A helical minibinder for the RimM PRC barrel

The PRC barrel domain of ribosome maturation factor RimM poses a mixed chemical problem: hydrophobic side chains on its strands lie beside charged residues, loops and exposed backbone. A binder has to cover the nonpolar surface without leaving polar groups buried and unpaired. Every structure and binding outcome here comes from a computed prediction rather than a measurement.

Target sequence: GEDEYHVVDLIGMEVFLQASGDLVGAVVDVIPAGNDLLEVSLHEPVTSDKKPKTVLIPFVKAIAPVVDLQTRRIEITPPPGL

Starting minibinder, 88 residues: MSEEEIERALGEFIRKMTPLLDEMKRLVANNGSKEDVERVYEESASVIKEYMKLFRNVEGELREAFDGAVEFFEFAAFTAWMKWKAQQ

Predicted complex (target, then binder):
Amino acid sequence: GEDEYHVVDLIGMEVFLQASGDLVGAVVDVIPAGNDLLEVSLHEPVTSDKKPKTVLIPFVKAIAPVVDLQTRRIEITPPPGL
Amino acid sequence: MSEEEIERALGEFIRKMTPLLDEMKRLVANNGSKEDVERVYEESASVIKEYMKLFRNVEGELREAFDGAVEFFEFAAFTAWMKWKAQQ
């Protein structure tokens, strides 16, 4: 469909907070569940000794309203009503 | 897995996820550290990934129940994580 994405297109895309523009991390996989979940490796400053943590982000329009394949970025936002 | 084993695994999933979500909510309420919040959120993701593998061939009503539980916990944990970020 028009809003369907292939997993291979999503891997490597950078994830940003829509409101602040802050970099959250990069997509490393997509986990098929009822709704797909983005597996995201969290951004760490270059000076950090810590291994990046990996989290899951629900891949639904309410949470990820912007997916831009040209610039390879995803923008996420809290769900409405929070 | 038998139906009884699947039901038990679903209960175990919920039992593991509930205290992690509670801890996320407490961290938000207490403005917990980035390290603590990310550790708990990553642990919740680990539990989900583990049970996704266990449930990969489960179908029908029990699969629907598992999918619903995953959606509930992940949505709630994500919401808590975003609330914490807004406090920073």

Each candidate is made from, and compared with, the parent sequence, meaning the best design so far. Residues belong to the binder unless marked as the target's.

Binding-wise, the Ile48Leu candidate is predicted to be essentially unchanged. Both isomers reach from helix 2 to target Leu56, and leucine also meets target Leu37. Either shape seems to suit this hydrophobic spot, and the parent sequence keeps isoleucine.

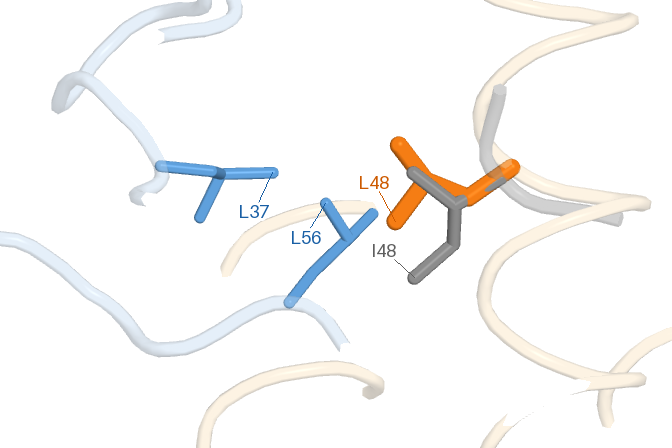
Ile48Leu beside target Leu37 and Leu56, with the old side chain gray, the new one orange and target residues blue. Only one of the repeated predictions is pictured each time, with dashes for its possible hydrogen bonds; the discussion ignores those that don't recur across predictions.

Introduced into the parent sequence, Tyr41Phe, Thr79Ile and Trp81Ala produce a large loss in predicted binding and are dropped. In the parent, Tyr41 hydrogen-bonds to the backbone of target Leu56, Thr79 touches target Leu82, and Trp81 covers target Val24, Leu42, Val55 and Ile57. Removing the broad indole ring is a plausible cost, but the candidate cannot be placed reliably and no replacement is isolated.

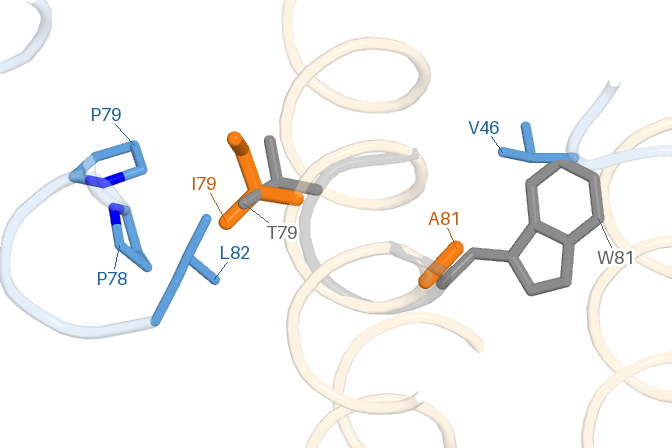
Trp81Ala and Thr79Ile near target Val46, Pro78, Pro79 and Leu82, with the parent overlaid on the new pose.

Predicted affinity for the candidate with Ala45Glu and Lys49Arg falls steeply, so neither is kept. Ala45 sits against target Val55 and Leu56, while Lys49 forms a salt bridge with target Glu39. The new binding geometry is uncertain, though a larger, charged side chain at position 45 could fit poorly against that nonpolar strand.

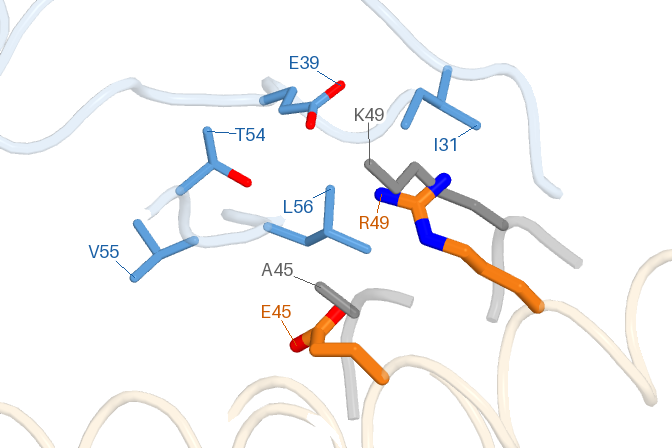
Ala45Glu and Lys49Arg with target Ile31, Glu39, Thr54, Val55 and Leu56.

In modelled binding, the Trp81Tyr candidate is about level with the parent. The smaller ring on helix 3 only grazes target Val24 and Leu42 and gives up target Val55 and Ile57. The contacts do not explain why this costs so little. Tryptophan stays.

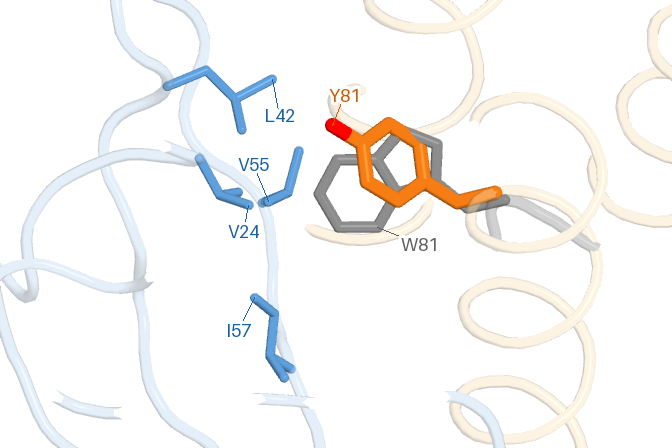
Trp81Tyr with target Val24, Leu42, Val55 and Ile57.

Together, Tyr41Phe, Thr79Leu and Met82Leu bring a large computed loss in binding and are set aside. Phenylalanine lacks the hydroxyl for Tyr41's hydrogen bond, and the leucines alter side chains that meet target Leu82, Leu17 and Pro78. Tyr41Phe now appears in two large losses, which is suggestive, but it is never alone and neither complex is modelled with confidence.

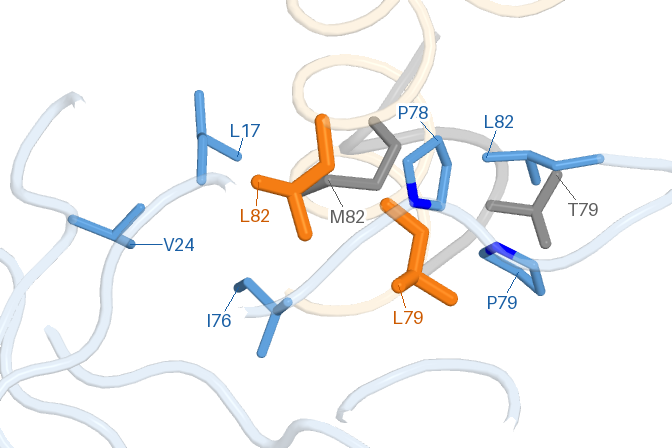
Met82Leu and Thr79Leu with target Leu17, Val24, Ile76, Pro78, Pro79 and Leu82.

Predicted affinity for the Glu42Arg, Glu71Asp and Phe78Tyr candidate drops sharply, and the parent stands. Glu42 lies against target Lys53, Glu71 brushes target Asn35, and Phe78 nestles among target Ile57, Pro58, Ile63, Ile76 and Pro79. Arginine might be repelled by the lysine, but without a dependable pose the cause remains open.

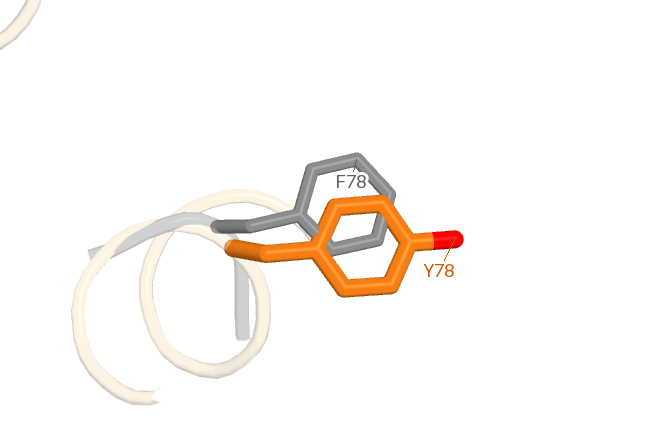
Phe78Tyr, with the parent overlaid on the new pose.

Binding-wise, the Glu38Leu, Tyr41Leu and Glu42Ser candidate is predicted to be impaired, and it is not adopted. Leu38 removes a negative charge near target Glu44 and trades target Lys53 for target Val46. Leu41 still meets target Val55 but loses the hydrogen bond to target Leu56, while Ser42 preserves a bond to the backbone of target Thr54. Elsewhere, Glu35 loses its salt bridge to target Lys50 and Trp81 leaves target Leu42, so several causes are possible.

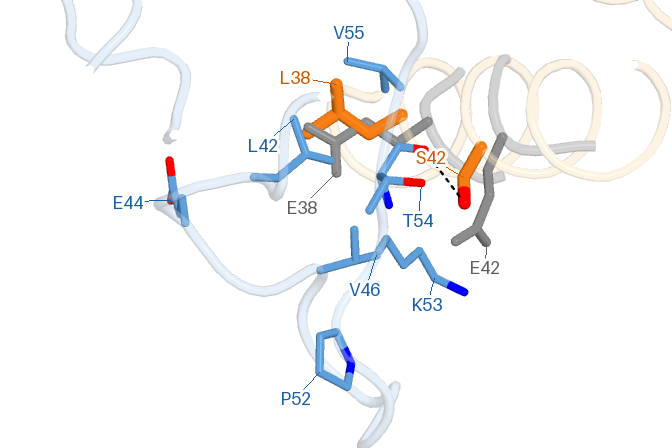
Glu42Ser and Glu38Leu with target Leu42, Glu44, Val46, Lys53 and Thr54.

Introduced into the parent sequence, Tyr41Leu, Glu42Ser and Glu71Asn produce a gain in predicted binding, and this candidate becomes the parent. Leu41 and Ser42 behave as in the previous candidate. Where Glu71 hardly reaches the target, Asn71 rests on target Asn35 and hydrogen-bonds to the backbone of target Ala33 and Asn35. An amide can donate hydrogen bonds where a carboxylate cannot, which may suit this loop. However, the two candidates also differ at position 38, so Asn71 cannot take sole credit.

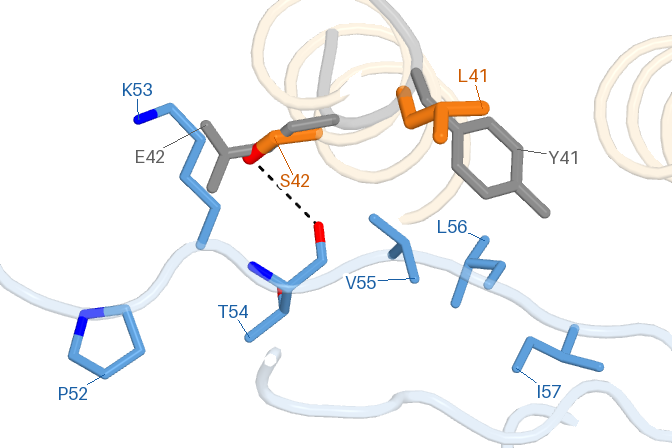
Glu42Ser and Tyr41Leu along target Pro52 through Ile57.

Predicted affinity for the Asn30Glu, Glu38Asp and Glu74Ala candidate goes up slightly, and all three carry forward. Position 30, on helix 1, has no lasting target contact in either form. The shorter Asp38 stays on target Leu42 while escaping the like charge of target Glu44. Ala74 keeps target Leu37 and releases target Leu56. Less repulsion, or less charge against those leucines, could account for the gain.

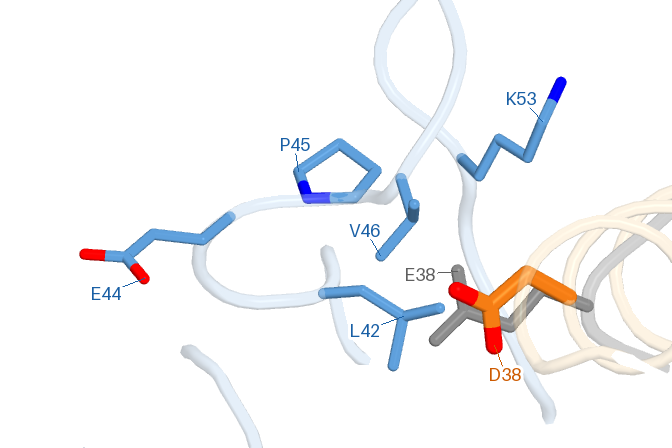
Glu38Asp with target Leu42, Glu44, Pro45, Val46 and Lys53.

In computed binding, the Glu35Thr, Asn71Phe and Ala74Met candidate is severely impaired and is discarded. Thr35 largely withdraws from target Val46 and Thr47. Phe71 lies against target Asn35 and Pro58 but forfeits the backbone bond to target Ala33, and Met74 extends to target Leu56. Ser42 also loses its bond to target Thr54. The added bulk may unseat polar contacts that the extra packing cannot replace.

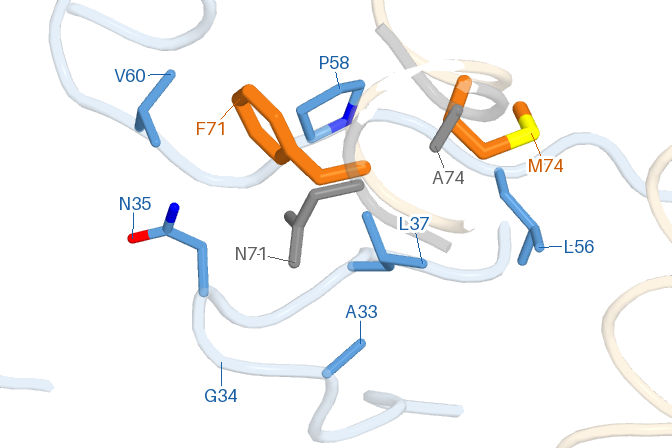
Asn71Phe and Ala74Met with target Ala33, Asn35, Leu37, Leu56 and Pro58.

Placed in the parent sequence, Lys34Glu, Met52Thr and Lys83Glu produce no net change in expected binding and are not retained. Glu34 lets go of target Val46, and Thr52 keeps target Ile31 but loses target Pro32 and Ala33. Position 83 touches target Leu82 with either charge. These contacts appear dispensable, unless opposing effects cancel.

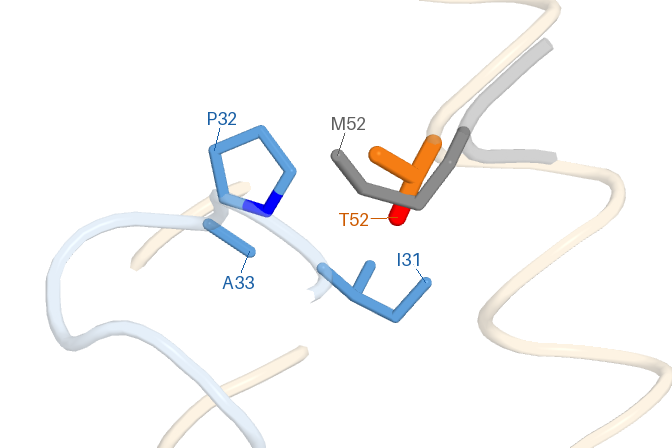
Met52Thr with target Ile31, Pro32 and Ala33.

Predicted affinity for the Glu35Leu candidate stays about the same, and glutamate remains. Glu35 leans on target Val46 and Thr47, whereas leucine finds no consistent partner. This single replacement suggests that position 35 contributes little.

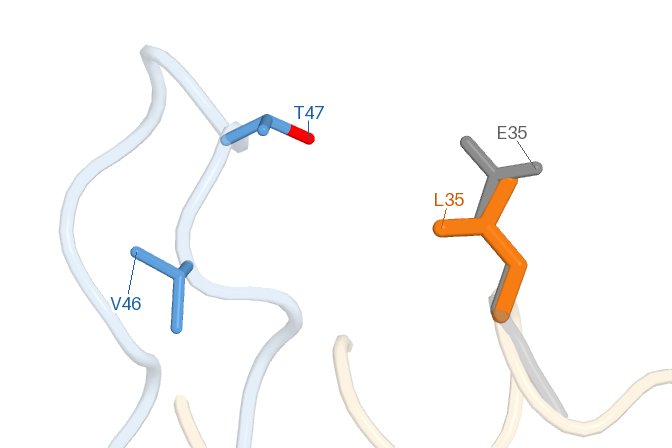
Glu35Leu with target Val46 and Thr47.

Binding-wise, the Met52Val candidate is predicted to be slightly improved and becomes the parent. Methionine spans target Ile31, Pro32 and Ala33, while valine here meets only the isoleucine. Elsewhere, Asp67 gains a hydrogen bond to the backbone of target Gly34, Phe75 shifts from target Pro58 to Pro79, and Asp38 moves close to target Glu44. A compact nonpolar side chain may let the helices settle differently, though the contacts give no clear reason.

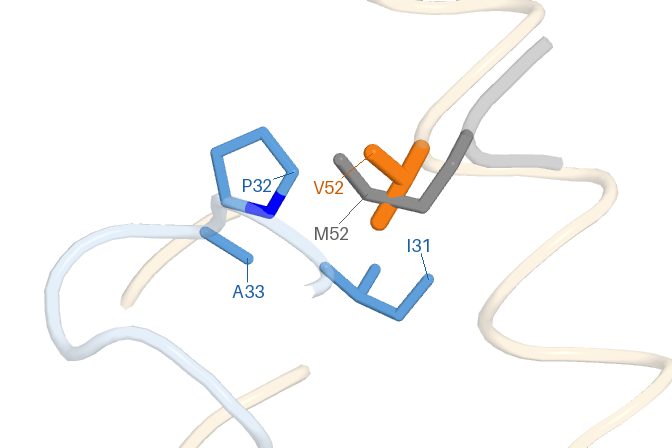
Met52Val with target Ile31, Pro32 and Ala33.

Introduced into the parent sequence, Asp67Glu and Phe78Tyr produce a slight gain in modelled binding, and both are kept. Glu67 reproduces the aspartate's contacts with target Ala33 and Gly34. Tyr78 retains the phenylalanine's hydrophobic neighbors, adds target Thr77 and Pro78, and hydrogen-bonds to that threonine's backbone. A satisfied hydroxyl is a plausible source of the gain, though it is not tested alone. Tyrosine evidently can fit here, despite its presence in an earlier large loss.

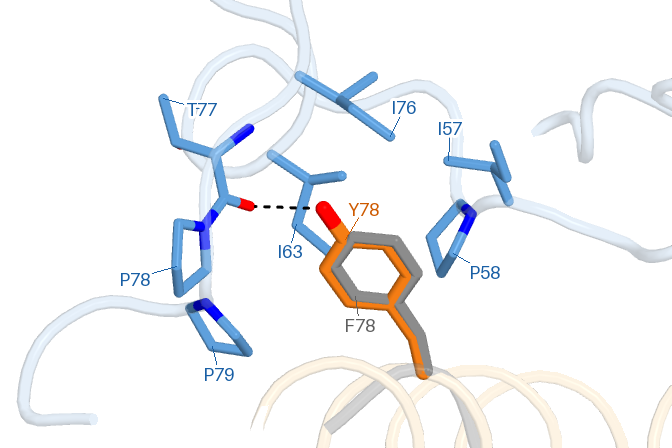
Phe78Tyr with target Ile57, Pro58, Ile63 and Ile76 through Pro79.

Predicted affinity for the Ala45Met and Glu67Leu candidate goes far down, and both are rejected. Met45 reaches beyond alanine's partners, target Val55 and Leu56, to target Glu39 and Thr54. Leu67 keeps target Ala33 but loses both packing and hydrogen bonding at target Gly34. Crowding against the strand, the missing bond, or both could be responsible.

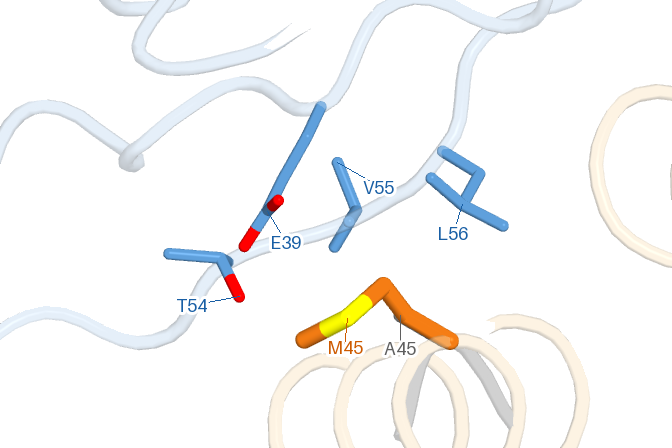
Ala45Met with target Glu39, Thr54, Val55 and Leu56.

The best design of the series carries Asn30Glu, Glu38Asp, Tyr41Leu, Glu42Ser, Met52Val, Asp67Glu, Glu71Asn, Glu74Ala and Phe78Tyr. It ranks far above the start in predicted binding, with a confidently modelled interface.

Its sequence: MSEEEIERALGEFIRKMTPLLDEMKRLVAENGSKEDVDRVLSESASVIKEYVKLFRNVEGELREAFEGAVNFFAFAAYTAWMKWKAQQ

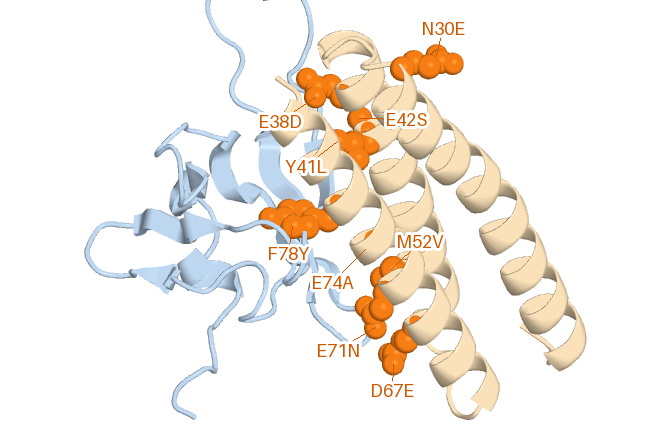
The whole complex, with the target pale blue, the binder pale orange and side chains that differ from the start as orange spheres.

The predictions favor a hydrophobic face on helices 2 and 3, bordered by hydrogen bonds to the target's backbone. Leu41, a small Ala45 and an aliphatic residue at 48 cover target Val55 and Leu56. Aromatic rings at 78 and 81, flanked by Phe75 and Met82, cover the nonpolar surface around target Ile57. Ser42, an acidic residue at 67 and Tyr78 bond to target Thr54, Gly34 and Thr77 respectively, while Lys49 pairs with target Glu39. Compact residues suit positions 52 and 74. Asparagine at 71 accompanies a gain, although its bonds are not evident in the best design's model.

The predictions disfavor combinations that put bulk or charge at 45, arginine at 42, phenylalanine at 41 or alanine at 81, or that exchange hydrogen-bonding groups at 67 or 71 for hydrophobic ones. Each of these warnings rests on replacements made together, so it marks a risk rather than an isolated cause.